The target is a bacterial SCP2 domain-containing protein.

Target sequence: MTAVFPSDEWLKGLEEKLNSDRKYAEIAKDWEGDLVFVIEPEGNLKEQLTFYLDLWHGSCRKVEYKPSLKSYPNPTFILTASYDNITEILSGKMNPMTAMMTSKLKVKGSLGYMMRNVPTVLDFVRVAQEATEEIL

Starting nanobody, numbered sequentially along the chain: EVQLVESGGGLVQPGGSLTLSCAASGFTVSDMAMAWYRQAPGKKRELVAGILIFGMTAYMDSVKGRFTISRDNAKNSVYLQMNSLRAEDTAVYYCAAFDGRSPKPKEYWGQGTLVTVSS

The predicted pose of the binder on its target:
């Protein structure tokens, strides 16, 4: 299922694709860490947007669109970027590893773990791109 | 015990060149992502260049084409070649190593070396 980014439907479609994609399952089989995305308003996004994914050993165990922060007090990673930076990554115009290293995508958590796991990071982004029908 | 020791800083004229060195001990430089950061007075520390364990490099936009990060495994060292230096490159430069073997953050930093670009 594809959907318009950003939306709850997009996030649910992403969960579905992560859990059915055999390439992602193999590449991400050793990944341990849940993610909170914080997208700052810019351009077409008028308010801060957060969403959550629990990524574990090649699967996505849970997603939540606009979660209560109390539900996830200690995520492994908090990833913060402006809306325009997120859409450039999602459209393939910006490399996510370069974005992390230059702080266009700010990482709270082990940046070293991200940098050791380049194939997993890139493949997650590939699946997110495939879940996306249109970017608002 | 992990240690990073920077050297090669100094005073240089605009348009000049310098090579910074970062000698590592307590680990093999190819086992961690390595980076150079800089901090100018009154500014936040910012990435200058990084090199990943698989050899991928990244540079901040203002130094692309002028600076080159490299790694010498035989000397267990990382280098930053800085060419076409500008006044805005004046900063304390820090070598950093990022241990990514688990998702818990582990970072190691050197004490820094001062680079001054001035007439």
């Amino acid at each position: 299922m594809t959907a318009v980014f950003p939306s709850d439907e997009w996030l649910k479609g992403l969960e579905e694709k992560l859990n059915s994609d055999r390439k992602y399952a193999e590449i991400a089989k050793d990944w341990e860490g849940d993610l909170v995305f914080v997208i700052e308003p810019e351009g077409n996004l008028k308010e801060q947007l957060t969403f959550y994914l629990d990524l574990w050993h090649g699967s996505c165990r849970k997603v939540e669109y606009k979660p209560s922060l109390k539900s996830y007090p200690n995520p492994t990673f908090i990833l913060t970027a402006s809306y325009d930076n997120i859409t450039e990554i999602l459209s393939g115009k910006m490399n996510p590893m370069t974005a992390m290293m230059t702080s266009k995508l700010k990482v709270k958590g082990s940046l070293g773990y991200m940098m050791r796991n380049v194939p997993t990071v890139l493949d997650f982004v590939r699946v997110a791109q495939e879940a996306t029908e249109e970017i608002l | 015990e992990v240690q990073l020791v920077e050297s090669g800083g100094g005073l240089v004229q605009p348009g000049g060149s310098l090579t910074l060195s970062c000698a590592a001990s307590g680990f093999t430089v190819s086992d961690m992502a390595m980076a150079w950061y800089r901090q100018a007075p009154g500014k936040k520390r910012e990435l200058v260049a990084g090199i990943l364990i698989f050899g991928m490099t990244a540079y901040m936009d203002s130094v692309k084409g002028r600076f080159t990060i490299s790694r010498d495994n035989a000397k267990n060292s990382v280098y930053l070649q800085m060419n076409s230096l500008r006044a805005e490159d004046t900063a304390v430069y820090y070598c950093a190593a990022f241990d990514g073997r688990s998702p818990k953050p582990k970072e190691y930093w050197g004490q820094g070396t001062l680079v001054t670009v001035s007439s």

All structures and outcomes here are computed predictions, not measurements.

Round 1 makes the substitution Ile51→Phe in the binder's CDR2. The variant's predicted affinity for the target is lower than that of the starting design. Ile51 only grazes the target's Met101, and with Phe in its place the complex cannot be modelled reliably. So little direct contact does not explain the loss, though the larger ring may disturb the nanobody's own packing. The starting sequence remains the working design.

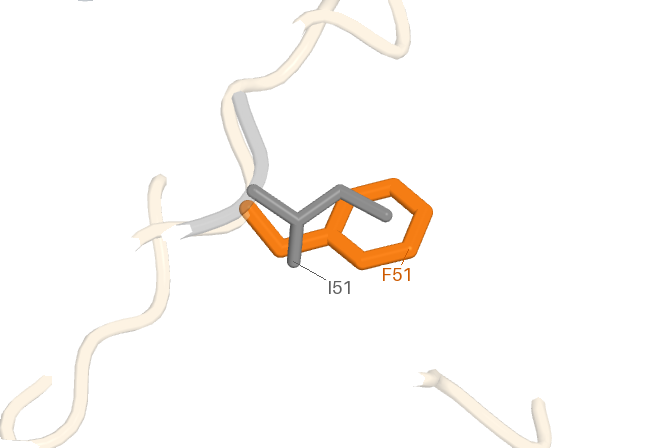
Ile51→Phe, with the old side chain in gray and the new one in orange; target residues, blue in the close-ups, are too distant to be drawn here. Each close-up shows one of several predicted models, with close polar atoms joined by dashes; the text follows the consensus of the predictions, so the two can differ.

Round 2 builds the CDR2 variant Leu52→Asp from the working design. It is predicted to be the weaker binder. Leu52 rests against the target's helical residues Met101 and Met115, while the Asp variant has no dependable placement on the target. A likely reason is that a carboxylate must shed water to sit between two methionines, which offer no countercharge. Leu52 stays.

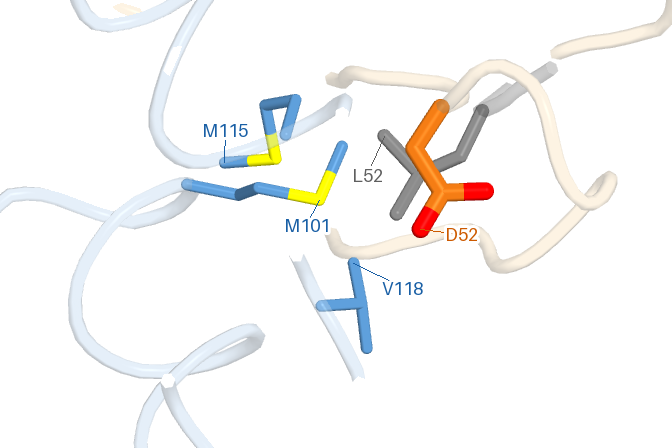
Leu52→Asp, with the target's Met101, Met115 and Val118.

Round 3 changes CDR2 by Phe54→Tyr. What follows is an enhancement of predicted binding. Phe54 only brushes the target's Arg116, whereas Tyr54 hydrogen-bonds to that residue's backbone and lies against Arg116, Val118 and Pro119. The hydroxyl is the only chemical difference, so its bond probably anchors the ring where it can cover this helical patch. Tyr54 enters the working design.

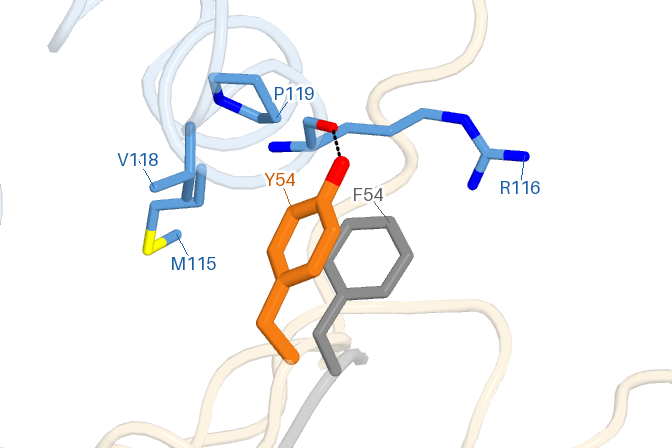
Phe54→Tyr, with the target's Met115, Arg116, Val118 and Pro119.

Round 4 combines Leu52→Asp with Asp99→Gly in CDR3. Computed affinity is far lower than that of the working design. Beforehand, Leu52 contacts the target's Met101 and Met115, and Asp99 just reaches its Ser110; afterwards, no trustworthy binding geometry emerges. The charge beside the methionines is again suspect. Gly99 may add to the damage by loosening CDR3, but it is not tested alone. Neither substitution is kept.

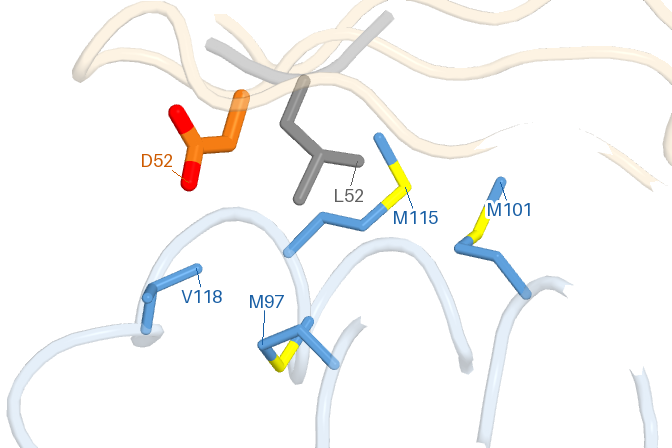
Leu52→Asp, with the target's Met97, Met101, Met115 and Val118.

Round 5 derives the CDR2 variant Ala58→Gly from the working design. It is modelled as the weaker binder of the two. The methyl group of Ala58 sits against the target's Met101, which Gly58 hardly reaches. Elsewhere, the binder's Phe98 loses its contact with the target's Met115. Removing the methyl thus seems, in this sequence, to loosen packing beyond its own site. Ala58 stays.

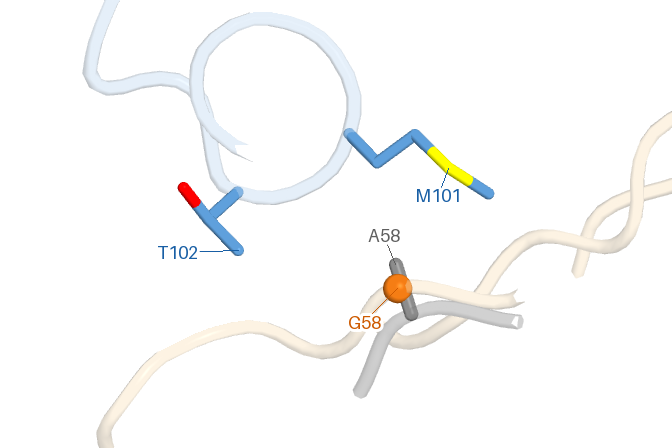
Ala58→Gly, with the target's Met101 and Thr102.

Round 6 alters CDR3 by Phe98→Leu and Arg101→Lys. The predicted result is stronger binding. Phe98 lies against the target's Met115, while Leu98 meets its Leu111, so the contact stays hydrophobic but changes partner. Lys101, like the arginine before it, runs alongside the target's Arg116, now with the two positive charges close together, which is not normally favorable. A better fit of leucine is plausible, but this round cannot separate the two substitutions. Both join the working design.

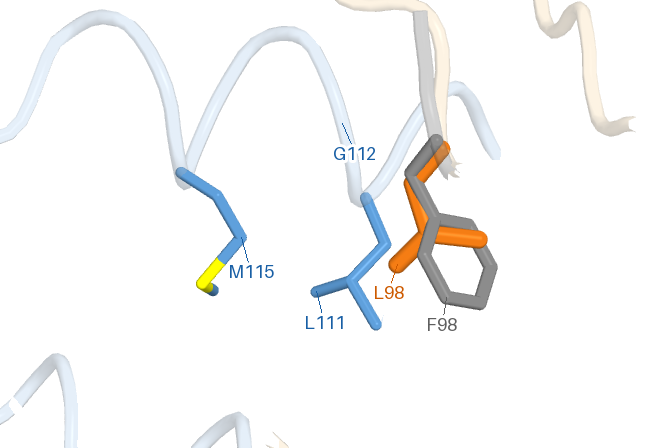
Phe98→Leu, with the target's Leu111, Gly112 and Met115.

Round 7 pairs Ala33→Phe in CDR1 with Leu52→Asn in CDR2. Compared with the working design, the variant has higher predicted affinity. Ala33 contacts only the target's Met115, while Phe33 spans Met101 and Met115. Position 52 does the reverse, with Asn keeping Met115 and giving up Met101. The binder's Met56 also gains contact with the target's Val118, and Ala58 with the target's Thr98.

The ring may take over the hydrophobic role of Leu52, and Asn, unlike Asp, brings no charge to the methionines. Neither substitution can be credited alone, and both are carried forward.

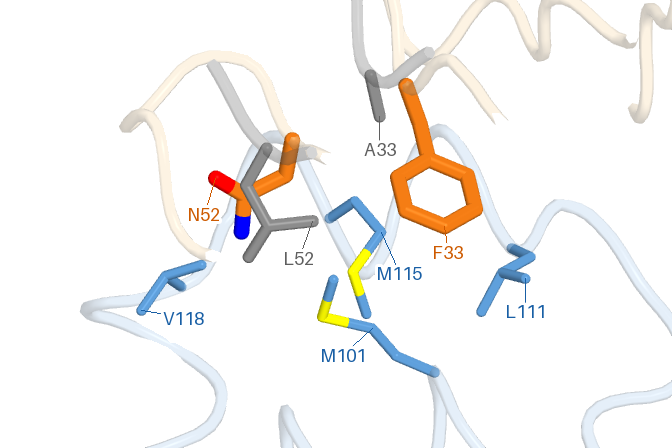
Leu52→Asn and Ala33→Phe, with the target's Met101, Leu111, Met115 and Val118.

Round 8 builds a variant with Asp31→Ile in CDR1 and Tyr59→Thr in CDR2. It is predicted to bind about as strongly as the working design. Asp31 forms a salt bridge and a backbone hydrogen bond with the target's Arg116, and Ile31 retains only the hydrogen bond. Tyr and Thr at position 59 both just skim the target's Thr102. Unless the two changes offset each other, the salt bridge appears to add little, as is common for ion pairs exposed to water. The working design is unchanged.

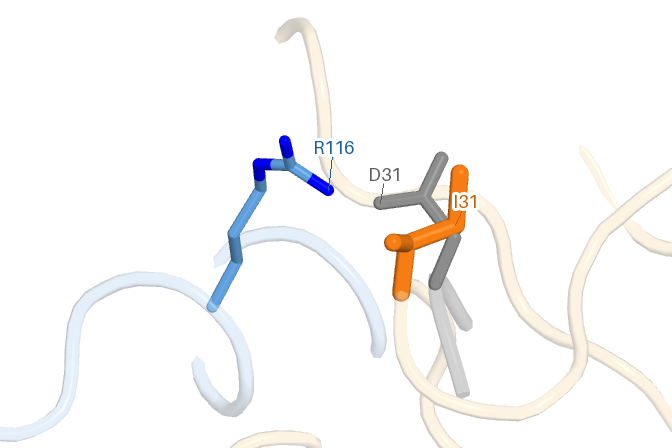
Asp31→Ile, with the target's Arg116.

Round 9 changes the binder by Met56→Gly in CDR2 and Lys101→Arg in CDR3. What follows is an impairment of computed binding. Met56 lies against the target's Met97 and Val118, whereas Gly56 holds no consistent contact, and the binder's Asn52 also loses the target's Met115. Arg101 keeps the packing of Lys101 against the target's Arg116, along with the closeness of like charges. The lost hydrophobic contacts are the likelier cause, although the pair alone cannot prove it. Both substitutions are dropped.

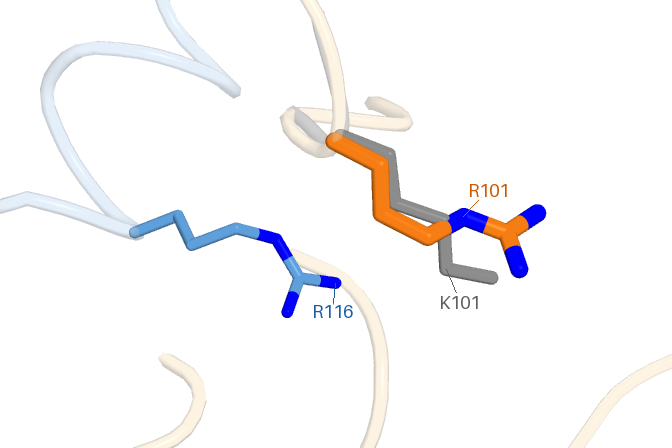
Lys101→Arg, with the target's Arg116.

Round 10 makes Lys101→Arg by itself. Predicted affinity is about the same as that of the working design. Arg101 stays near the positive charge of the target's Arg116 without packing against it, and the binder's Pro103 loses contact with the target's Glu32. This indifference points to Met56→Gly as the cost in round 9. It also suggests that Phe98→Leu supplies the gain in round 6, though the surrounding sequence differs. Lys101 stays.

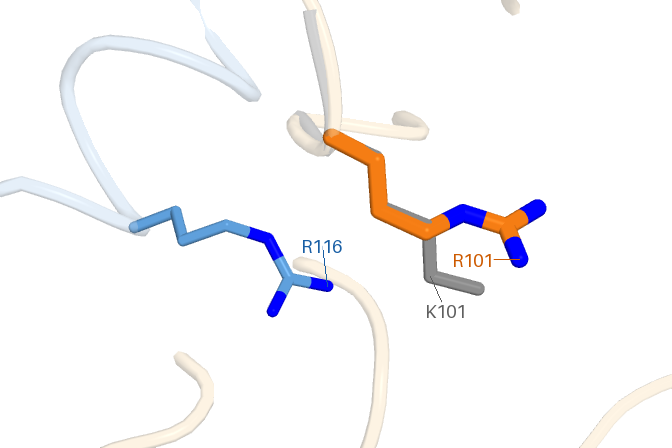
Lys101→Arg as a single substitution, with the target's Arg116.

Round 11 builds the CDR3 variant Pro105→Gln from the working design. It is expected to be the weaker binder. Pro105 rests on the target's loop residues Gly109 and Ser110, while Gln105 only grazes Ser110. The binder's Pro103 loses the target's Glu32, and a new salt bridge from Asp99 to the target's Arg116 does not make up the difference. Proline probably supplies both a compact contact surface and a restraint on the shape of CDR3. Pro105 is retained.

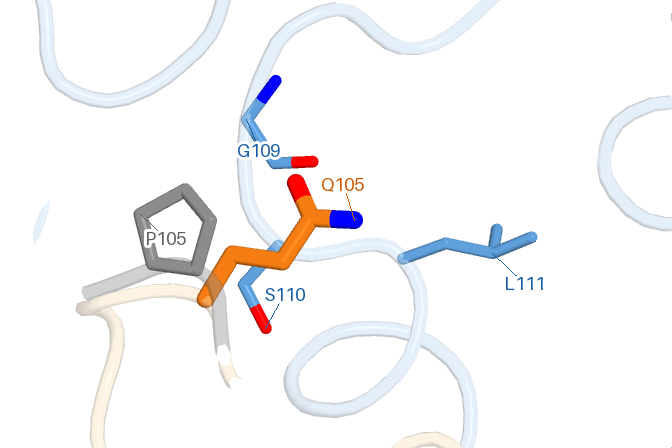
Pro105→Gln, with the target's Gly109, Ser110 and Leu111.

Round 12 modifies CDR3 by Ser102→Thr. There is essentially no net effect on predicted binding. Both residues make only glancing contact with the target's Ser110 and Tyr113, so the added methyl seems to find neither a pocket nor an obstacle. The working design keeps Ser102.

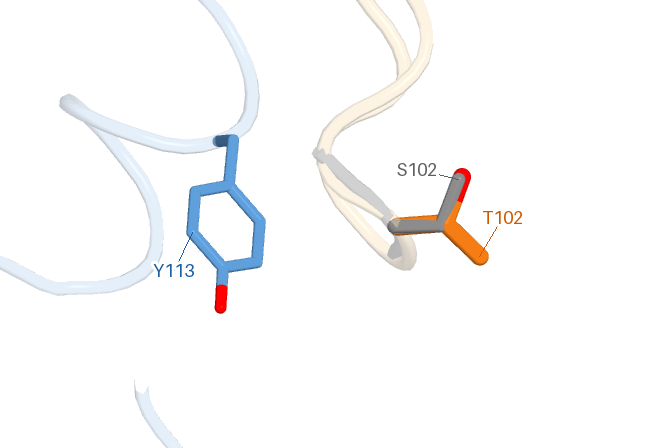
Ser102→Thr, with the target's Tyr113.

Round 13 combines Met56→Glu and Ala58→Gly in CDR2. The variant's computed affinity roughly matches that of the working design. Met56 contacts the target's Met97 and Val118, while Glu56 only brushes Met101 and Val118. Ala58 contacts the target's Thr98 and Met101, while Gly58 scarcely reaches Met101. The thinner packing does not explain an unchanged outcome, and opposing effects are possible. Neither substitution is adopted.

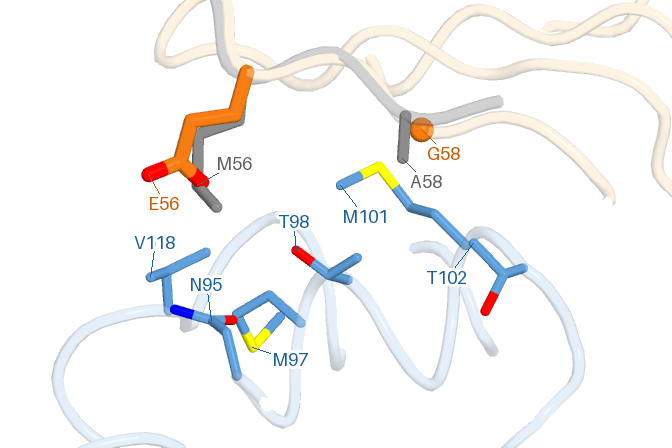
Met56→Glu and Ala58→Gly, with target residues including Met97, Thr98, Met101 and Val118.

Round 14 builds a CDR3 variant carrying Gly100→Tyr and Pro103→His. It is predicted to be a far weaker binder than the working design. Gly100 lightly touches the target's Ser110, Gly112, Tyr113, Arg116 and Asn117, and Pro103 nestles against its Glu32, Phe77 and Tyr113. The variant cannot be placed with any certainty. Tyrosine may not fit where glycine approaches so closely, and histidine may spoil the fit of proline against the aromatic rings; either could be responsible. Both are discarded.

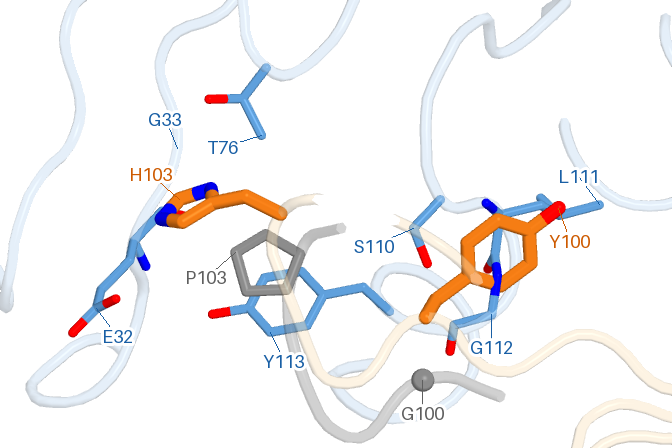
Gly100→Tyr and Pro103→His laid onto the earlier design's pose, with target residues including Glu32, Ser110, Gly112 and Tyr113.

Round 15 changes the current working design by Ala58→Gly alone. What follows is an enhancement of predicted binding. Ala58 sits against the target's Thr98 and Met101, and Gly58 keeps only a faint touch on Met101, so the contacts do not explain the gain.

The same substitution is unfavorable in round 5, before the changes at positions 33, 52, 98 and 101. With Phe33 now covering the target's Met101, the methyl may be dispensable and a more flexible backbone useful. The result also suggests that Met56→Glu cancels a benefit from Gly58 in round 13. Gly58 is carried forward.

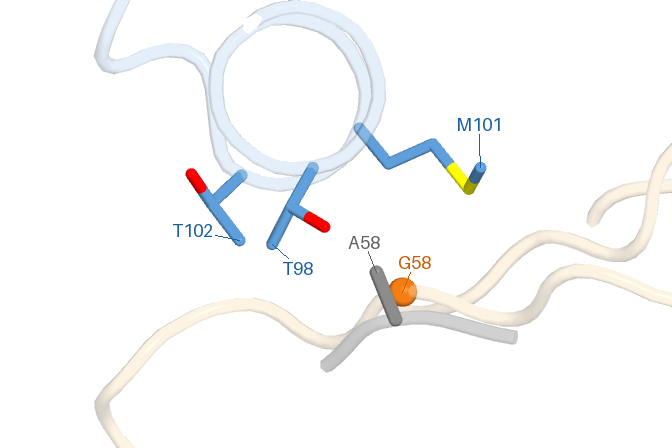
Ala58→Gly, with the target's Thr98, Met101 and Thr102.

Round 16 makes the CDR3 substitution Gly100→Gln. Predicted affinity is far lower than that of the working design. Gly100 now forms a backbone hydrogen bond to the target's Arg116, and the Gln variant yields no reliable complex. Together with round 14, this suggests that the site has no room for a large side chain, or needs a backbone conformation that glycine adopts most easily. Gly100 stays.

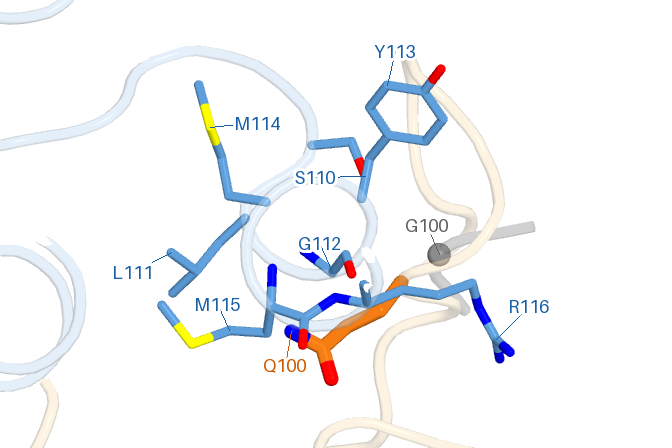
Gly100→Gln laid onto the earlier design's pose, with the target's residues Ser110 through Arg116.

The best design overall is the one from round 15, carrying Ala33→Phe, Leu52→Asn, Phe54→Tyr, Ala58→Gly, Phe98→Leu and Arg101→Lys. Its predicted binding is far better than that of the starting design, and its interface is modelled with confidence.

Final sequence: EVQLVESGGGLVQPGGSLTLSCAASGFTVSDMFMAWYRQAPGKKRELVAGINIYGMTGYMDSVKGRFTISRDNAKNSVYLQMNSLRAEDTAVYYCAALDGKSPKPKEYWGQGTLVTVSS

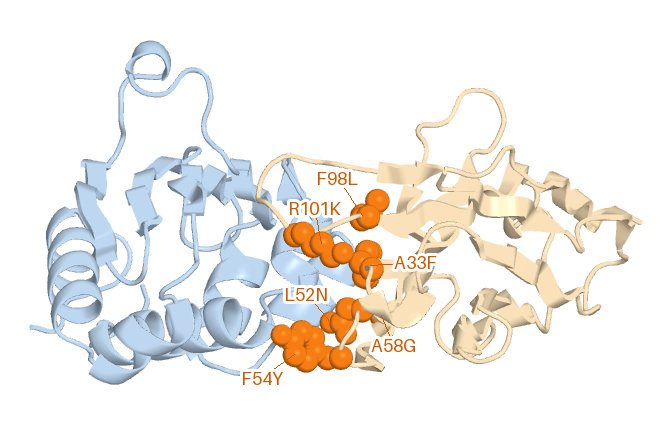
The whole final complex, with the target in pale blue, the binder in pale orange and the side chains that differ from the start as orange spheres.

The predictions favor a binder that covers the target's hydrophobic helical surface with nonpolar side chains. The binder's Phe33 spans the target's Met101, Leu111 and Met115, while Leu98 meets Leu111, Met56 reaches Met97 and Val118, and framework Leu47 adds contact with Met101. Position 52 appears to need an uncharged residue, with Asn doing well alongside Phe33. At position 58, the choice between Ala and Gly depends on the surrounding sequence.

Around the target's Arg116, the favored design relies on hydrogen bonds involving backbone. Tyr54 bonds to the Arg116 backbone while its ring covers the target's Val118 and Pro119, and the binder's Asp31 and Gly100 bond to Arg116 through their own backbones, with Ile53 packed nearby. Framework Asp61 pairs with the target's Lys104, though its contribution is untested. In CDR3, the predictions favor glycine at 100 and proline at 105 against the target's Gly109 and Ser110, and, less certainly, proline at 103 against its Glu32 and Tyr113. They tolerate Lys or Arg at 101, Ser or Thr at 102, and Ile31 together with Thr59.

They disfavor Phe at 51, a negative charge at 52, removal of the methionine at 56, a large side chain at 100 and Gln in place of Pro105.